# Fitting a nanobody to a charged face of a PC4-domain protein

Arginine-rich surfaces pose an awkward problem for a binder. Each arginine offers a charged tip for pairing and a long stalk for packing, but covering it also strips away water. This site, on a transcriptional coactivator p15 (PC4) C-terminal domain-containing protein from Pteriomorphia, mixes arginines with glutamates and small nonpolar residues across strands and loops.

Target sequence: MENARCNIELNNNRFVQAKEWKDQIRIDVREWELKDGKLIPTRKGISLSLNRWKLLTNSFDKLDQALAEQKDHSSHLGENVYSSVQARANCVNIRQYWLPPNETEVVPTRKGITLRPGEYAKLKDVV

Starting nanobody (VHH): QVQLVESGGGLVQPRGSLRLSCAASGFTVSYRDMSWYRQAPGKEREMVSTIIVYEDITNYSDSVKGRFTISRDNAKNTVYLHMNSLKPEDTAVYYCNAFGLRNLPWGQGTQVTVSS

Computed backbone of the complex, before any changes:
């Protein structure tokens, strides 16, 4: 059995990593911070199953179209995780959402990352 | 019963500065993207600035870029617009808004008037 690790930089200390955990491959998209000469992961990020990663990569064409048209877009990636374009800031968001007890609409959680266009372009090159 | 209340406007000389406040009640600003808009007489309401939740990402219209700064204070459930180097063309009623809420009414806004 072979353990695989992929570590691809997206700029601004943001990385895509393939990690193995409990015999499953997870794709981690995360911001890191430099501390004492070493990179340490931050809470700004999300860990995706391979199935959810596949759904994300399948959404790239719609995300591209939304960015070009300056339109909001949202694609469900399963388990309350969405990829979206937030045209108001020209960015791509990969994020878990939840529905609070007193809300009728889902709101974002801290589990996620919002990518600038250059970072998103590098994420697409990982495929 | 969700509500936004804008304040901090006034009459200011060109090249002056103002800080606008947007106090939210009935919902939490820290969960949401927030924006400032403005509407000058006879013109459509236009986006001025946006701040994205959980990230250091902000966006500004070209007309205010480099002069205005959006920020939030989650403890006070308030969003700010720091306006510097004000010009007569910045004269407008300023409004804030929040994303991800259905049926959030616009507030009354706050008037900013820049005169010589």
């Amino acid at each position: 059995m072979e353990n695989a690790r992929c570590n691809i930089e997206l700029n601004n200390n943001r990385f895509v990593q393939a990690k193995e955990w409990k015999d499953q491959i997870r794709i981690d998209v995360r911001e890191w911070e430099l501390k004492d000469g070493k990179l340490i992961p931050t809470r700004k990020g999300i860990s995706l199953s391979l199935n959810r990663w596949k759904l994300l990569t399948n959404s790239f064409d719609k995300l591209d179209q939304a960015l070009a048209e300056q339109k909001d877009h949202s694609s469900h990636l399963g388990e309350n995780v969405y990829s979206s374009v937030q045209a108001r800031a020209n960015c791509v968001n990969i994020r878990q959402y939840w529905l609070p007890p007193n809300e009728t609409e889902v709101v974002p959680t801290r589990k996620g990352i919002t990518l600038r266009p250059g970072e998103y372009a590098k994420l697409k090159d990982v495929v | 019963q969700v509500q936004l209340v804008e304040s901090g406007g006034g009459l200011v000389q060109p090249r002056g500065s103002l800080r606008l406040s947007c106090a939210a009640s009935g919902f939490t600003v820290s969960y949401r993207d927030m924006s400032w808009y403005r509407q000058a007489p006879g013109k459509e309401r236009e986006m001025v600035s946006t701040i994205i939740v959980y990230e250091d990402i902000t966006n500004y219209s070209d007309s205010v870029k480099g002069r205005f700064t959006i920020s939030r204070d989650n403890a006070k459930n308030t969003v700010y617009l720091h306006m510097n180097s004000l010009k007569p063309e910045d004269t407008a009623v300023y409004y804030c808004n929040a994303f991800g809420l259905r049926n959030l009414p616009w507030g009354q806004g706050t008037q900013v008037t820049v005169s010589s």

The structures are predictions, and the binding verdicts are computed from them rather than measured. Numbering is sequential along each chain, not an antibody scheme, and every edit is to the nanobody.

## Arginine 32 to serine

In CDR1 of the starting design, Arg32 forms a salt bridge with the target's Glu103. With serine here, computed binding goes down sharply.

Ser32 has no lasting contact with the target, and the neighbouring Asp33 loses its hold on target Arg88. Despite new contacts elsewhere, the long cation seems to matter, perhaps also for positioning the loop.

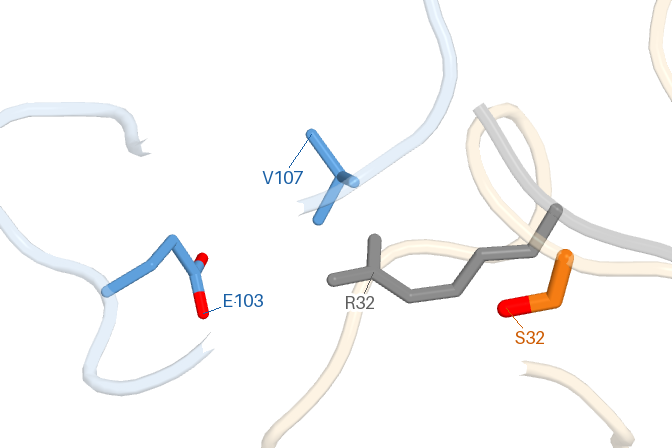
Arginine 32 to serine, with the old side chain in gray, the new one in orange and target Glu103 and Val107 in blue. Here and below, any dashes link polar atoms that lie close in one sampled model; some don't hold up in repeat predictions, and the text doesn't count them.

## Aspartate 56 to glutamate

Asp56, in CDR2, only grazes the target's Lys44 and Arg116. Lengthening it leaves predicted binding about the same, and aspartate stays.

Glu56 settles on no partner, which suggests a peripheral position where extra reach buys little.

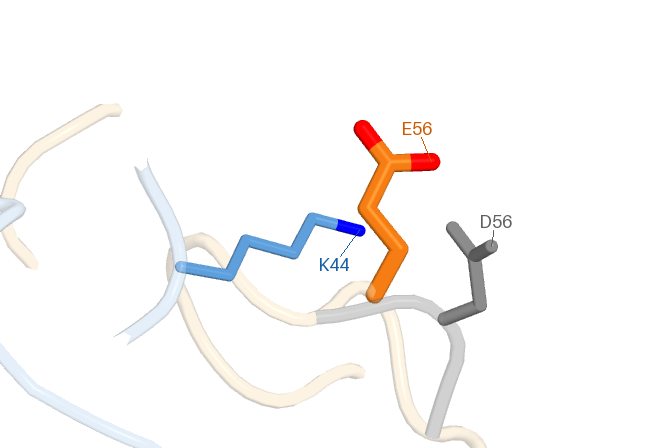
Aspartate 56 to glutamate, shown with target Lys44.

## Phenylalanine 99 to tryptophan

Phe99 in CDR3 rests against the target's Arg88. The tryptophan mutant is predicted to bind better and becomes the best design so far.

Trp99 lies against the same arginine, while a hydrogen bond from binder Asp33 to target Gln86 disappears. The larger, electron-rich indole is probably a better surface for a guanidinium group.

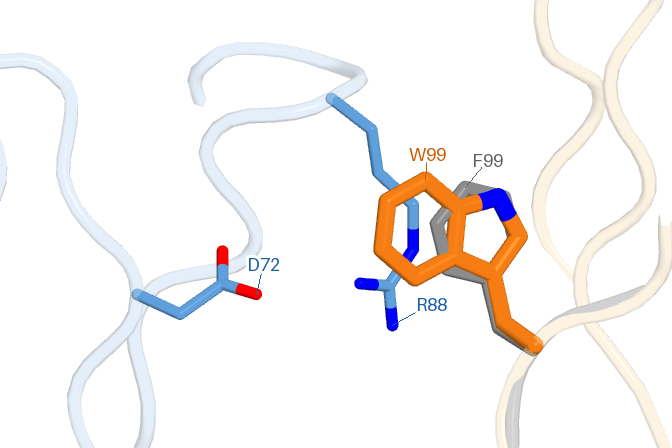
Phenylalanine 99 to tryptophan, with target Asp72 and Arg88.

## Isoleucine 57 to alanine

Ile57 in CDR2 sits against the target's Thr114 and Arg116. Trimming it to alanine gives a much poorer predicted binder.

Ala57 keeps neither contact, and binder Asp56 loses a salt bridge it makes to target Lys44 in the Trp99 design. A methyl group is probably too small to cover this patch.

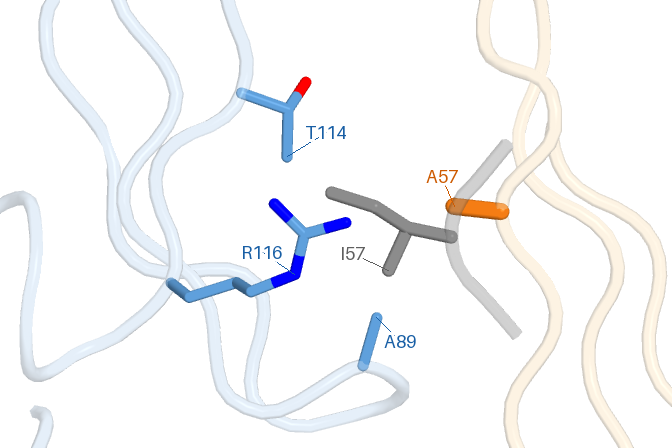
Isoleucine 57 to alanine, beside target Ala89, Thr114 and Arg116.

## Tyrosine 54 to arginine

Tyr54 in CDR2 lies along the target's Pro108, Thr109 and Arg110, and hydrogen bonds to the Pro108 backbone. Computed binding hardly moves with arginine, so tyrosine is kept.

Arg54 reproduces both the packing and the hydrogen bond, though it brings a positive charge near target Arg110. A long side chain with a flat end can apparently stand in for the ring.

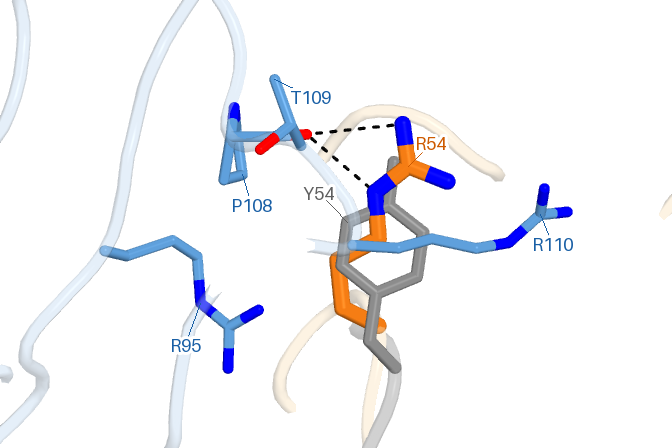
Tyrosine 54 to arginine, with target Arg95, Pro108, Thr109 and Arg110.

## Aspartate 33 to tyrosine

Asp33 in CDR1 nestles against the target's Arg88 and forms a salt bridge with it. The tyrosine mutant is predicted to bind far worse.

No reliable model of the complex emerges, so there are no new contacts to read. Losing the countercharge and crowding Arg88 with a ring are both plausible causes.

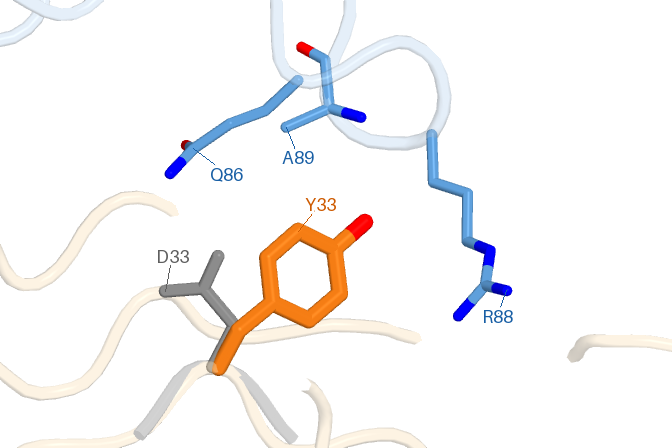
Aspartate 33 to tyrosine, near target Gln86, Arg88 and Ala89.

## Tyrosine 31 to valine

Tyr31 in CDR1 touches the target's Pro100 and Val107. With valine, computed binding goes up, and this mutant, which also carries Trp99, is now the best design so far.

Val31 contacts only Val107. Elsewhere, binder Asp33 regains its hydrogen bond to target Gln86, and target Lys44 gains packing from binder Glu55 while losing its bridge to Asp56. A compact side chain may let the loops seat more comfortably.

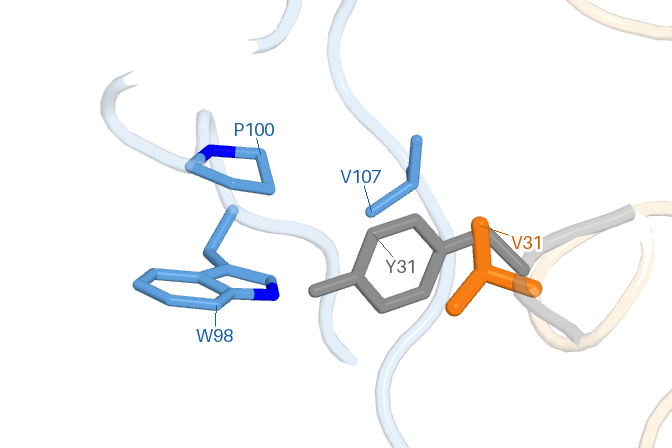
Tyrosine 31 to valine, with target Trp98, Pro100 and Val107.

## Valine 31 to leucine

The new Val31 leans on the target's Val107. Leucine, one carbon larger, makes a poorer predicted binder, so valine remains.

Leu31 merely brushes target Val107 and Pro108. Since valine also beats tyrosine, its short, beta-branched shape seems to count for more than added hydrophobic bulk.

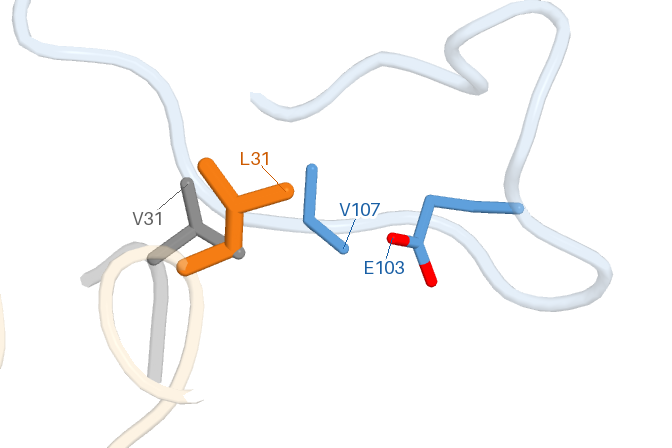
Valine 31 to leucine, next to target Glu103 and Val107.

## Arginine 102 to isoleucine

Arg102 in CDR3 lies against the target's Glu105 and pairs with its charge. Computed binding drops steeply with isoleucine.

Only a backbone hydrogen bond ties Ile102 to Glu105. A hydrocarbon side chain cannot replace the salt bridge, which probably anchors CDR3 to this acidic loop.

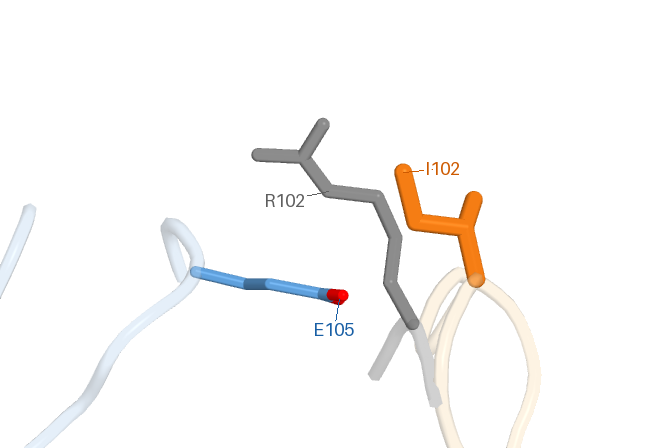
Arginine 102 to isoleucine, with target Glu105.

## Isoleucine 57 to glutamate

Ile57 still covers the target's Thr114 and Arg116 in the best design so far. With glutamate in its place, the nanobody is predicted to bind much worse.

Glu57 does form a salt bridge with Arg116, but the packing is gone, as is the bond from binder Asp33 to target Gln86. The ion pair apparently cannot repay the lost nonpolar contact.

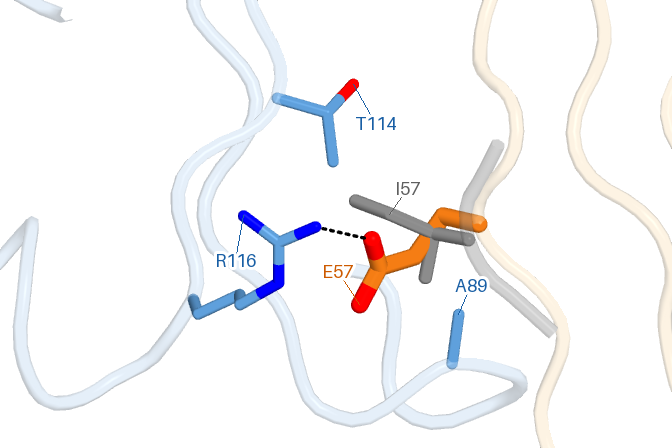
Isoleucine 57 to glutamate, beside target Ala89, Thr114 and Arg116.

## Glutamate 55 to serine

Glu55 in CDR2 forms salt bridges with the target's Arg14, Lys44 and Arg95, and sits close to the like charge of target Glu31. It also presses against Lys44 and Thr114, hydrogen bonding to the latter's backbone. The serine mutant is a better predicted binder and takes over as the best design so far, keeping Val31 and Trp99.

Ser55 makes only glancing contact with Thr114. Binder Ile52 now reaches target Arg88, while Asp33 lets go of target Gln86. The contacts alone do not explain the gain, but dehydrating a carboxylate near Glu31 may have cost more than its salt bridges returned.

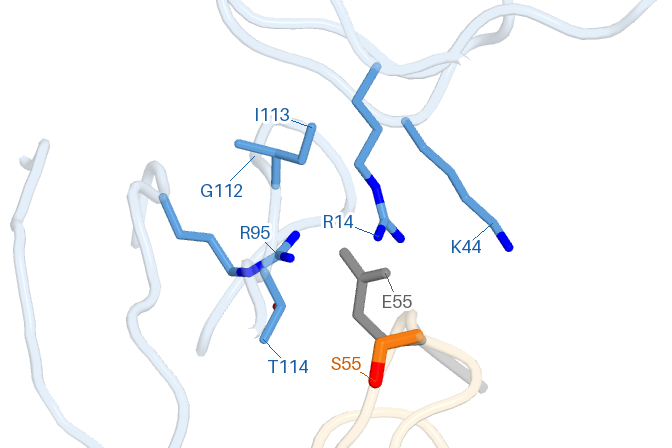
Glutamate 55 to serine, among target residues including Arg14, Lys44, Arg95 and Thr114.

## Tyrosine 54 to serine

Tyr54 now contacts the target's Arg95 as well as Pro108, Thr109 and Arg110, and retains its bond to the Pro108 backbone. Swapping in serine sends computed binding far down.

Ser54 just skims Arg95 and Thr109, and binder Asp56 loses a salt bridge to target Arg116. Given that arginine is tolerated, the position seems to need length and surface area, which a hydroxyl on a short stalk lacks.

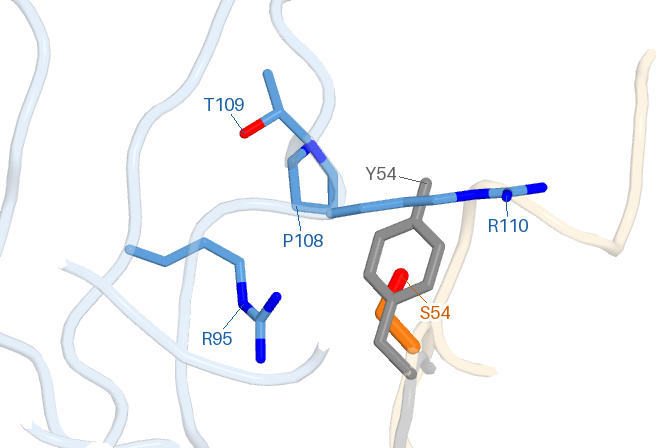
Tyrosine 54 to serine, with target Arg95, Pro108, Thr109 and Arg110.

## Aspartate 56 to serine

In the best design so far, Asp56 forms a salt bridge with the target's Arg116. The serine mutant is predicted to bind about equally well and is not carried forward.

Ser56 hydrogen bonds to the same arginine. As glutamate also made little difference earlier, neither charge nor length appears critical here.

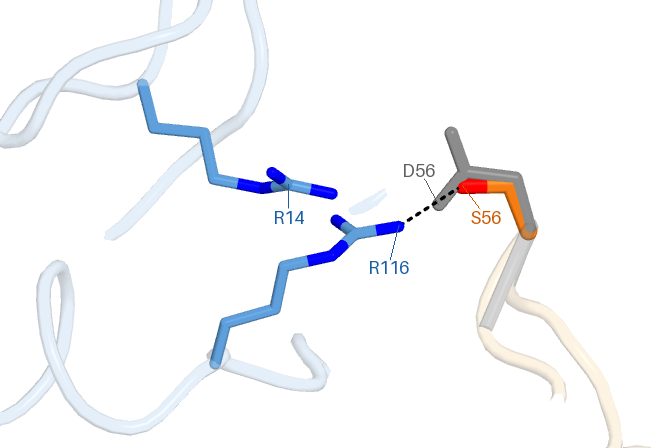
Aspartate 56 to serine, with target Arg14 and Arg116.

## Isoleucine 57 to aspartate

Ile57 continues to rest on the target's Thr114 and Arg116. Aspartate yields a far poorer predicted binder.

Asp57 pairs with Arg116, but binder Asp56 loses its own bridge to that residue, and binder Ile52 pulls away from target Arg88 and Cys91. Alanine, glutamate and aspartate all give up isoleucine's packing, which points to nonpolar bulk as the requirement.

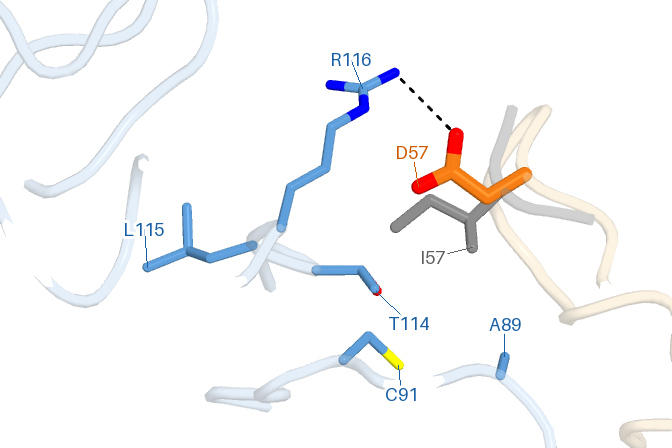
Isoleucine 57 to aspartate, with target Ala89, Cys91, Thr114, Leu115 and Arg116.

## Isoleucine 52 to phenylalanine

Ile52 in CDR2 fits against the target's Arg88, Ala89 and Cys91. With phenylalanine, computed binding goes down a long way.

The prediction cannot place this mutant on the target with confidence. A rigid ring may be too large for the space, although no contacts are available to confirm that.

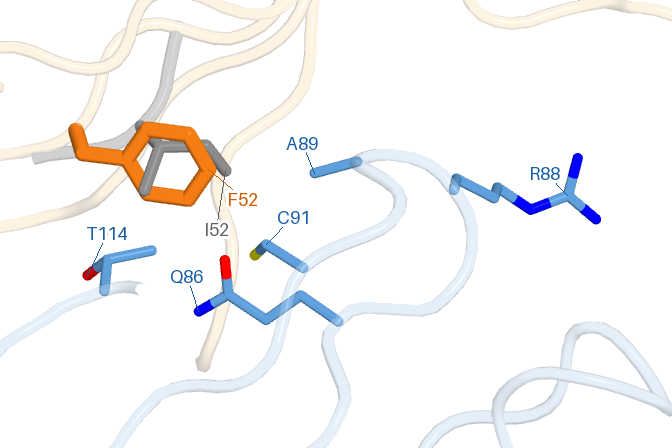
Isoleucine 52 to phenylalanine, among target Gln86, Arg88, Ala89, Cys91 and Thr114.

## Serine 55 to asparagine

Ser55 has only its faint contact with the target's Thr114. The asparagine mutant is predicted to bind worse, so serine stays.

Asn55 hydrogen bonds to target Arg95 and Thr114 and sits snugly against the latter, while binder Ile52 loses contact with target Arg88. Both glutamate and asparagine make more contacts than serine, and both lack that Ile52 packing. A small residue may let CDR2 settle better as a whole.

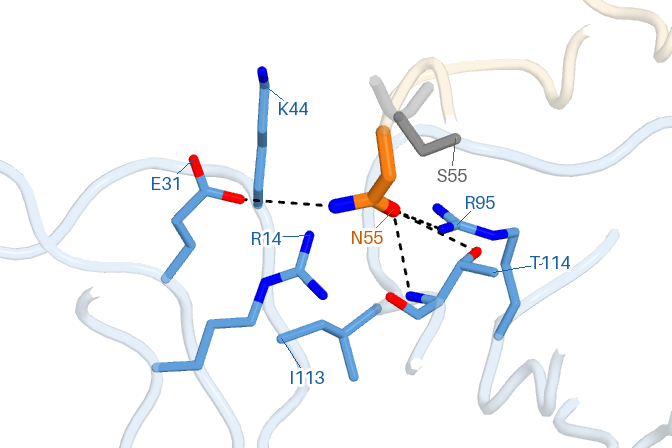
Serine 55 to asparagine, with target Arg14, Glu31, Lys44, Arg95, Ile113 and Thr114.

## The resulting design

The best design overall combines tyrosine 31 to valine, glutamate 55 to serine and phenylalanine 99 to tryptophan. It is predicted to bind far better than the starting nanobody, with a confidently modelled interface.

Final sequence: QVQLVESGGGLVQPRGSLRLSCAASGFTVSVRDMSWYRQAPGKEREMVSTIIVYSDITNYSDSVKGRFTISRDNAKNTVYLHMNSLKPEDTAVYYCNAWGLRNLPWGQGTQVTVSS

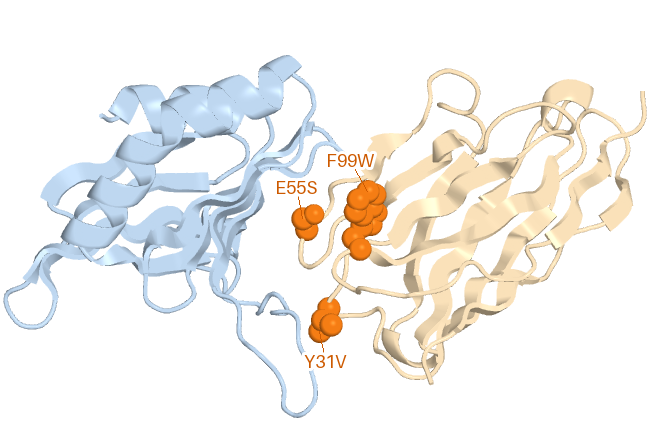
The whole final complex, with the target in pale blue, the nanobody in pale orange and the side chains that differ from the start as orange spheres.

## What this target wants from a binder

The predictions favor surrounding target Arg88 with a small acid at binder position 33, a tryptophan at 99 and an isoleucine at 52. Framework Met47 and CDR2 Thr50 and Asn59 also contact that arginine, but are untested.

Elsewhere on the binder, they favor isoleucine at 57 over target Thr114 and Arg116, and a long side chain such as tyrosine at 54 along the target's Pro108 loop. Arginines are preferred at 32 and 102, where they are modelled pairing with target Glu103 and Glu105, although the Arg32 bridge appears in the starting model and not in the final one. Compact residues do best at 31 (valine) and 55 (serine), while 56 tolerates the polar alternatives tried.

The edits to avoid, by these predictions, are rings at 33 or 52, very short side chains at 54 or 57, and acids at 57. Although the target's surface is rich in positive charge, an extra salt bridge or hydrogen bond is not expected to help when it costs good packing.